Biochemist: The target is a rubrerythrin diiron-binding domain-containing protein from Chloroflexota.

Target sequence: MDWLSFLKIMAMEEHAARAKYQLAMDLAEDQELKAFFERLRDEEAFHAQFLEGEYEKLEKKLAAQG

Starting nanobody sequence: QVQLQESGGGSVQPGGSLTLSCAASGYAFRRYAMGWFRQAPGKENEGVAAITSVFGVTTYADSVKGRFTISRDNAKDTVYLRMNSLKPEDTAIYYCASGDYMSDGPRRYDYWGQGTQVTVSS

Here is the predicted structure of the unmutated complex.
């Protein structure tokens, strides 16, 4: 597995986790539990966006080497 | 000196279509998530759609799913909102926003446009 593929897979897994926490947040009735899932959703969204950025950085670096 | 400028707003009849554009400048647009928000008179700012920077992962408010499509063109530093099957309830000022990650919360976005009016006549 090359590192570009690894970063893309990890980013998409973070997006999937974000979507699962969004569902959990929507279903939770307890406000403290909703806030807990909201925080986790936002953390996964941040991780996903960070990984997308790292993917692009690596992609550009490898293209410059070719 | 970050600037986001919306365009494409206007008046349409129910069932009509509009496409909004948001041109970005003064920063590295391709590194940011983008969102569209709307605010009707007397209502809170509502998240409509968001899209991630590189892979273009999208989210939509339930009220617009299947009718609206967010997209972006990183070569043109522009984000779009294609709106089909418009309803009177879609009448609002629409804002584009830029932030570190996609969110339905307006407080998560650092940079905002000035807004463009969309009016769907009843």
């Amino acid at each position: 597995m090359d590192w570009l593929s690894f970063l893309k897979i990890m980013a998409m897994e973070e997006h999937a986790a974000r979507a699962k926490y969004q569902l959990a947040m929507d279903l939770a009735e307890d406000q403290e539990l909703k806030a807990f899932f909201e925080r986790l959703r936002d953390e996964e969204a941040f991780h996903a966006q960070f990984l997308e950025g790292e993917y692009e950085k690596l992609e550009k670096k490898l293209a410059a080497q070719g | 000196q970050v600037q986001l400028q919306e365009s494409g707003g206007g008046s349409v009849q129910p069932g009509g279509s509009l496409t909004l554009s948001c041109a970005a400048s003064g920063y590295a647009f391709r590194r940011y998530a983008m969102g569209w928000f709307r605010q009707a008179p007397g209502k809170e700012n509502e998240g409509v759609a968001a899209i991630t920077s590189v892979f273009g992962v999208t989210t939509y408010a339930d009220s617009v799913k299947g009718r609206f499509t967010i997209s972006r063109d990183n070569a043109k530093d522009t984000v779009y909102l294609r709106m089909n099957s418009l309803k009177p309830e879609d009448t609002a000022i629409y804002y584009c926003a830029s932030g570190d990650y996609m969110s339905d919360g307006p407080r998560r976005y650092d940079y905002w446009g000035q807004g463009t009016q969309v009016t769907v006549s009843s």

Structural biologist: All structures and binding effects here are predicted rather than measured.

Biochemist: With each chain numbered sequentially, the first trial is R31->S/D104->R in the binder. R31 forms a salt bridge with target E56 and rests against K57; D104 pairs with target R41. Does this damage binding?

Structural biologist: It does; predicted binding suffers badly, and no reliable pose emerges. Losing two salt bridges may be responsible, along with placing arginine near target R41.

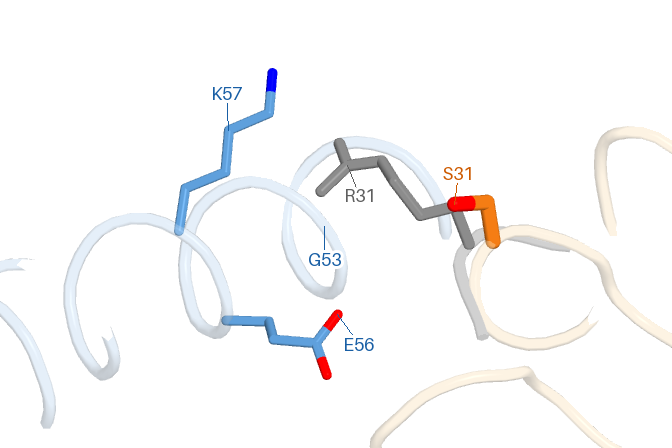
R31->S near target G53, E56 and K57, with the old side chain gray, the new one orange and target residues blue. Here and below, any dashes link polar atoms that lie close in one sampled model; the text follows the consensus of the predictions, so the two can differ.

Biochemist: Binder T59, in CDR2, grazes target R18. How does T59->I rank against the starting design?

Structural biologist: The variant is predicted to bind more strongly and becomes the template for subsequent mutations. Isoleucine also only grazes R18, so the contacts don't explain the gain.

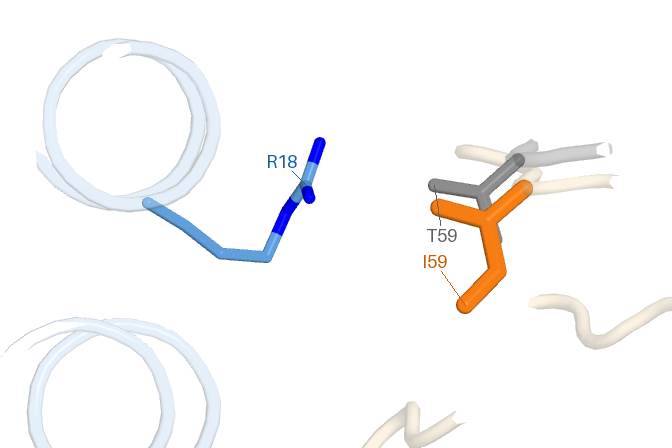
T59->I beside target R18.

Biochemist: What is expected of Y32->P/S53->Y/F55->Y? Y32 has no steady partner, S53 hydrogen-bonds to target Q49, and F55 lies against target K8, A11, M12, E52 and Y55.

Structural biologist: Binding is likely much impaired, with no dependable pose. Proline could distort CDR1, or either tyrosine could crowd the interface.

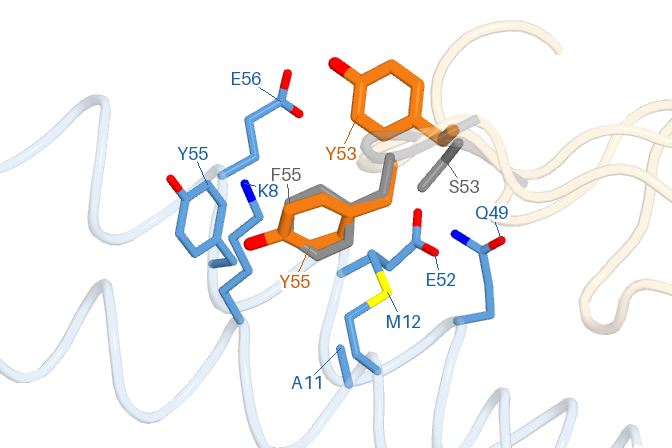
F55->Y and S53->Y overlaid on the template's pose, with target K8, A11, M12, Q49, E52, Y55 and E56.

Biochemist: Y32->G/D104->G replaces that same noncontacting tyrosine and the aspartate paired with target R41. Enhancing, neutral or detrimental?

Structural biologist: Strongly detrimental in the prediction, leaving the pose uncertain. Two glycines may loosen the loops, besides removing the salt bridge.

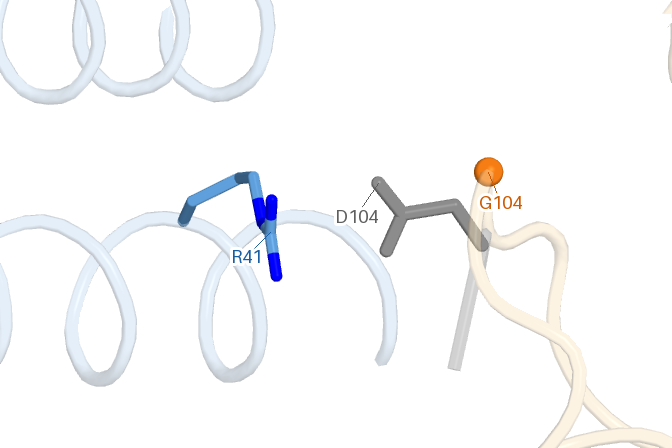
D104->G beside target R41.

Biochemist: Binder T52 touches target H15 and hydrogen-bonds to E52, while binder D100 skims target F46 and Q49. Does T52->S/D100->R leave affinity unchanged?

Structural biologist: No, predicted affinity increases, and both mutations join the template. Serine keeps the hydrogen bond, and arginine brushes target Q49. Binder S53 gains a backbone hydrogen bond to target E52, while binder M102 loses its packing against target R18. The smaller serine may let CDR2 settle, though either mutation could be responsible.

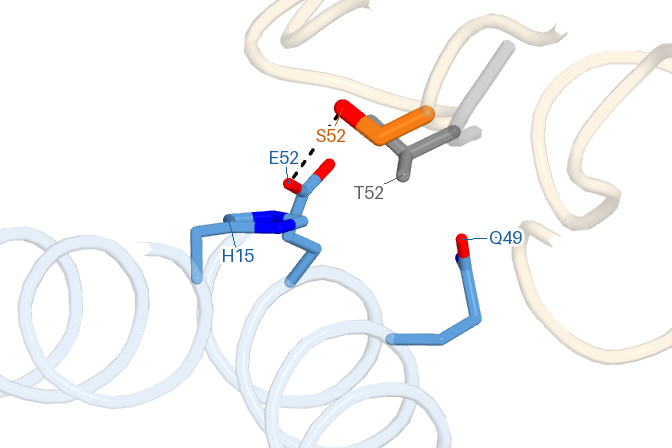
T52->S among target H15, Q49 and E52.

Biochemist: In CDR3, binder Y101 lies against target D42, A45, F46 and Q49. Does Y101->W damage binding?

Structural biologist: It does; modelled binding suffers. Tryptophan keeps all those contacts except D42, and a backbone hydrogen bond to target Q49 shifts from binder S53 to R31. The larger ring may fit this helical surface less well.

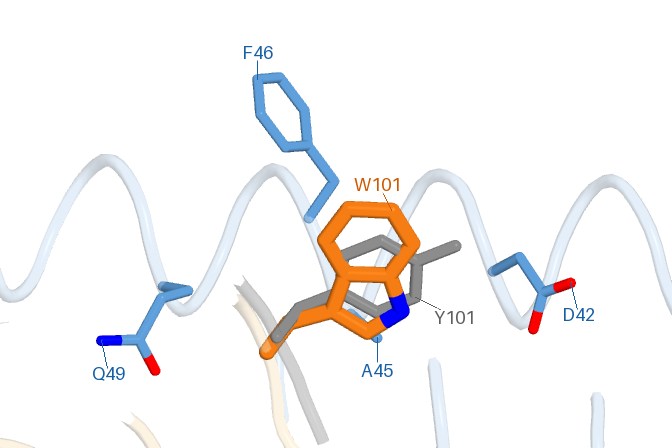
Y101->W against target D42, A45, F46 and Q49.

Biochemist: Y101->I puts a smaller, branched side chain on that patch. Which binds more strongly, variant or template?

Structural biologist: The template, by prediction. Isoleucine keeps target D42, A45 and F46 but loses Q49, and the same hydrogen bond shifts. Added contacts from binder S53 and R108 don't compensate. Tyrosine's shape seems to matter more than hydrophobicity alone.

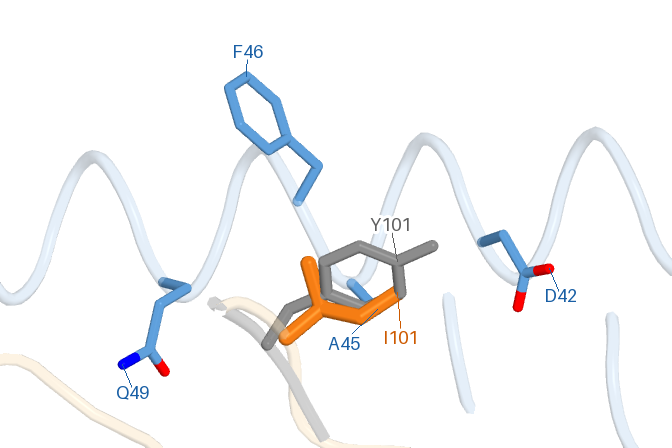
Y101->I against target D42, A45, F46 and Q49.

Biochemist: What is the expected outcome of G56->K/M102->F/G105->D? Neither glycine has a steady contact, and M102 only brushes target H15, R18 and A45.

Structural biologist: Binding is likely improved, and all three enter the template. F102 packs against target H15 and makes a backbone-to-backbone hydrogen bond with A45, while K56 grazes target E52. Binder R31 and A33 gain contacts with target Q49, and binder V54 with target Y55. However, D105 approaches the like-charged target E38 and D42, and binder D104 loses its salt bridge. The added packing plausibly outweighs these costs, but no mutation is isolated.

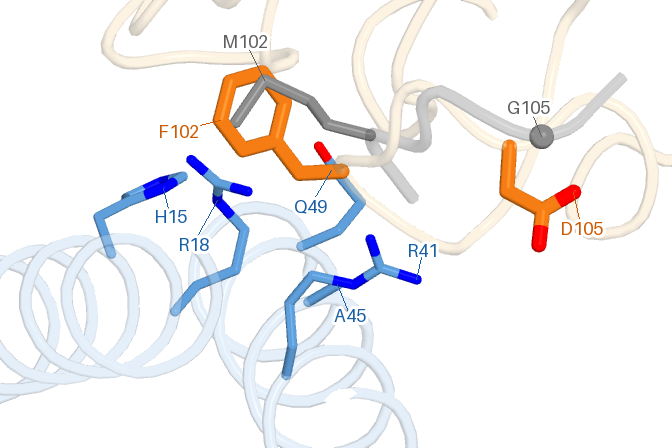
M102->F and G105->D with target H15, R18, R41, A45 and Q49.

Biochemist: How would you classify A33->H/V57->N? A33 sits against target Q49, and V57 against target M12 and H15.

Structural biologist: As severely detrimental to computed affinity, with no trustworthy pose. Histidine may be too bulky, and polar asparagine may suit the methionine surface poorly.

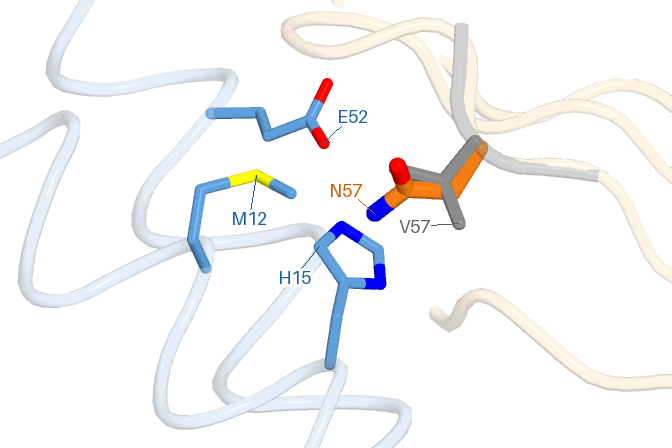
V57->N overlaid on the template's pose, with target M12, H15 and E52.

Biochemist: Binder S52 hydrogen-bonds to target E52, and binder R100 now leans on target F46. Does S52->Y/R100->G leave affinity intact?

Structural biologist: No, predicted affinity drops sharply, and the binder cannot be placed reliably. Tyrosine may overfill serine's space, while glycine gives up side-chain packing.

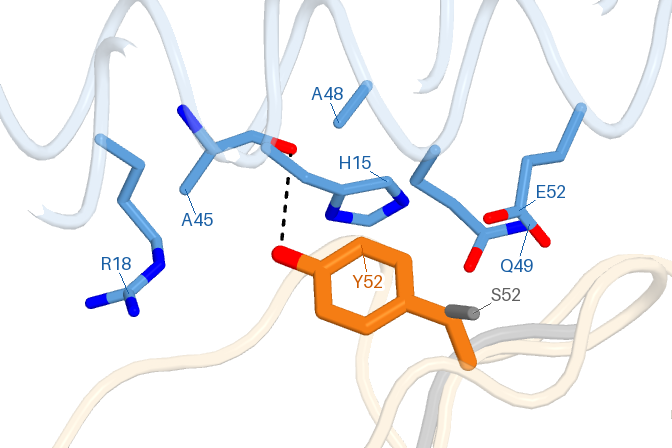
S52->Y among target H15, R18, A45, A48, Q49 and E52.

Biochemist: S52->T/V57->A restores threonine beside target E52 and trims the valine touching target M12 and H15. Does binding suffer?

Structural biologist: It does, in the model. T52 keeps the hydrogen bond and packs against target H15 and E52, but A57 loses target M12 and scarcely reaches H15. Lost hydrophobic contact is a plausible cause, though threonine may contribute.

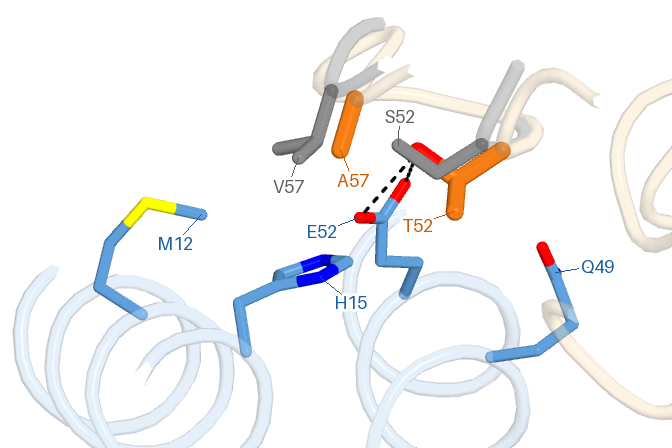
S52->T and V57->A with target M12, H15, Q49 and E52.

Biochemist: Binder Y32 now just reaches target Q49. How does Y32->E rank against the template?

Structural biologist: Their predicted binding looks equivalent, so the template stays. Glutamate also only skims Q49, suggesting that this side chain contributes little to the interface.

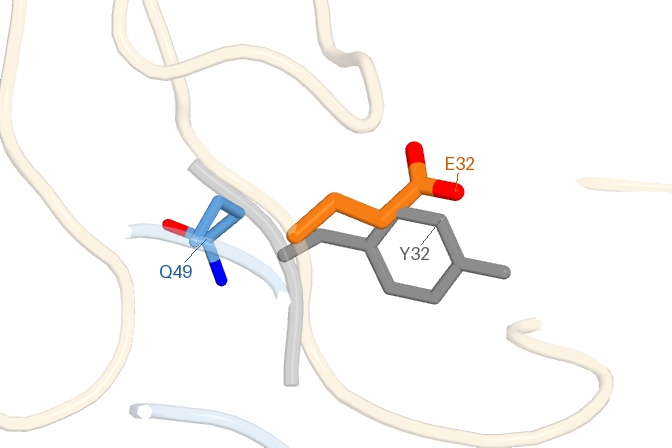
Y32->E beside target Q49.

Biochemist: What should we expect from R31->H/S52->Q? R31 contacts target G53 and K57 and makes a backbone hydrogen bond to Q49; S52 bonds to target E52.

Structural biologist: Binding is likely far weaker, with no convincing pose. Histidine may not reproduce arginine's extended packing, and glutamine may be too long for serine's place.

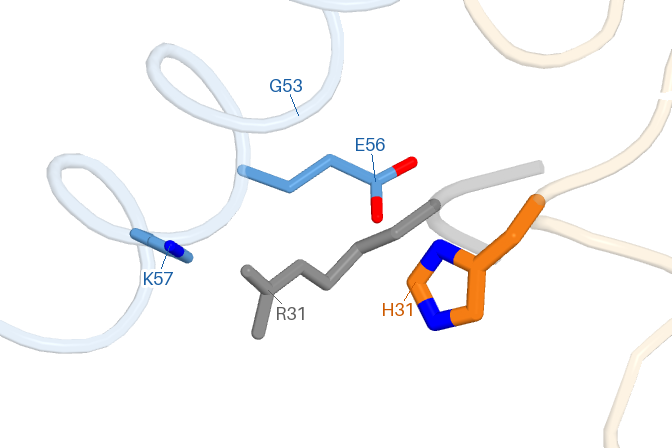
R31->H near target G53, E56 and K57.

Biochemist: Is F29->V/R100->E/F102->T enhancing, neutral or detrimental? F29 has no steady partner, R100 touches target F46, and F102 engages target H15 and A45.

Structural biologist: Detrimental, as modelled. V29 still lacks a partner, E100 merely brushes target F46 and Q49, and T102 grazes target R18 and A45. Binder D104 regains its salt bridge, but reduced CDR3 packing and lost contacts from binder A33 and S53 to target Q49 probably cost more.

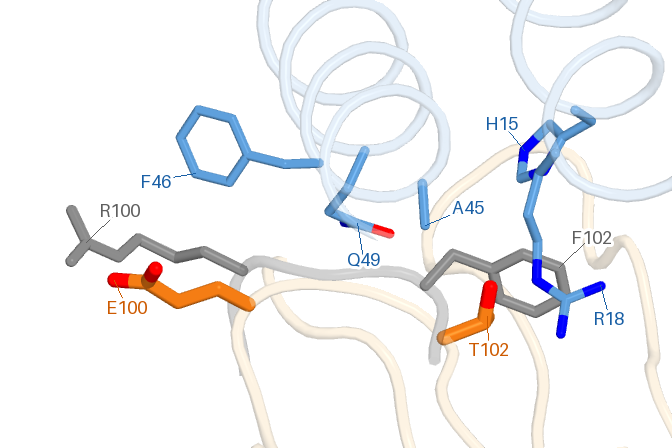
F102->T and R100->E with target H15, R18, A45, F46 and Q49.

Biochemist: Does Y32->I/F55->Y/V57->Y preserve affinity? Y32 skims target Q49, F55 covers the patch around target A11 and M12, and V57 meets target M12 and H15.

Structural biologist: No, computed affinity falls steeply, and no pose is dependable. An extra hydroxyl at binder position 55 or a ring at 57 may not fit. Both trials containing F55->Y fare badly, though neither isolates it.

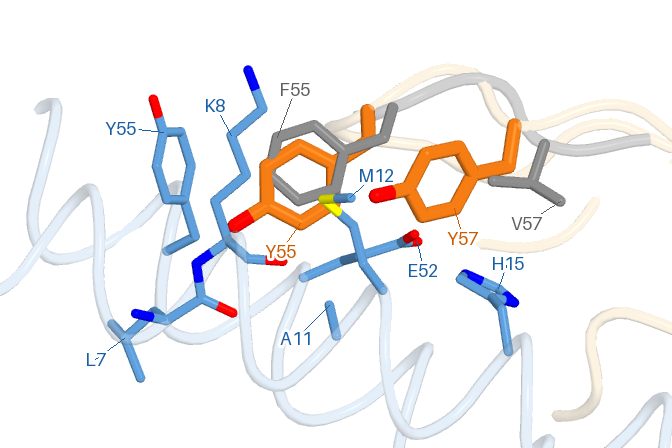
F55->Y and V57->Y with target L7, K8, A11, M12, H15, E52 and Y55.

Biochemist: Does S53->R/Y101->R/F102->L harm binding? S53 hydrogen-bonds to target Q49 and E52, Y101 covers target D42, A45 and F46, and F102 engages target H15 and A45.

Structural biologist: It does; predicted binding weakens. R53 packs against target Q49 and E52 and forms a salt bridge with E56. R101 keeps tyrosine's partners and adds hydrogen bonds, while L102 retains target H15 but loses the A45 bond. The new polar contacts apparently cannot replace serine's hydrogen bonds and two aromatic rings.

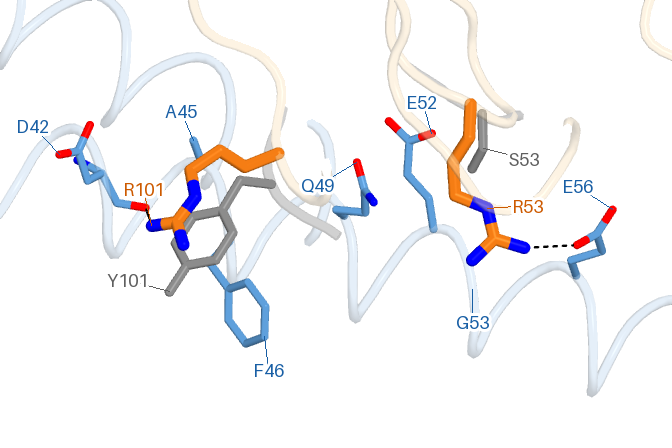
Y101->R and S53->R with target D42, A45, F46, Q49, E52, G53 and E56.

Biochemist: Which design is best overall?

Structural biologist: The one carrying T52->S/G56->K/T59->I/D100->R/M102->F/G105->D. It is predicted to bind far better than the start, with a confidently modelled interface.

Final sequence: QVQLQESGGGSVQPGGSLTLSCAASGYAFRRYAMGWFRQAPGKENEGVAAISSVFKVTIYADSVKGRFTISRDNAKDTVYLRMNSLKPEDTAIYYCASGRYFSDDPRRYDYWGQGTQVTVSS

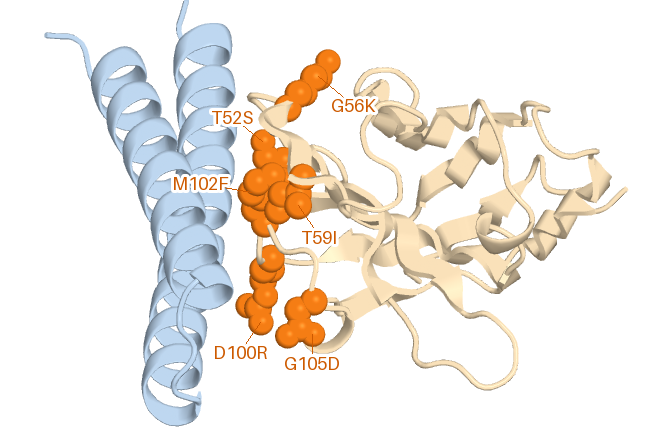
The final complex, with the target pale blue, the binder pale orange and mutated side chains as orange spheres.

Biochemist: What does this target want from a binder?

Structural biologist: The predictions favor hydrophobic packing on its helices around a compact polar center. Binder F55 and V57 cover the patch around target M12, binder Y101 and F102 put aromatic rings against target F46 and H15, and binder I59 and R100 rest on target R18 and F46. Centrally, the binder's small A33, S52 and S53 meet target Q49 and E52. At the edges, binder R30 and R108 form salt bridges with target E56 and D42, while binder R31 packs against target G53 and K57.

The predictions disfavor tryptophan or isoleucine at binder position 101. Less certainly, because those mutations come in combinations, they argue against bulk at 33, 52 and 53, and against replacing binder R31, F55 or V57. An extra salt bridge is no assurance of better predicted binding when packing or hydrogen bonds are given up for it.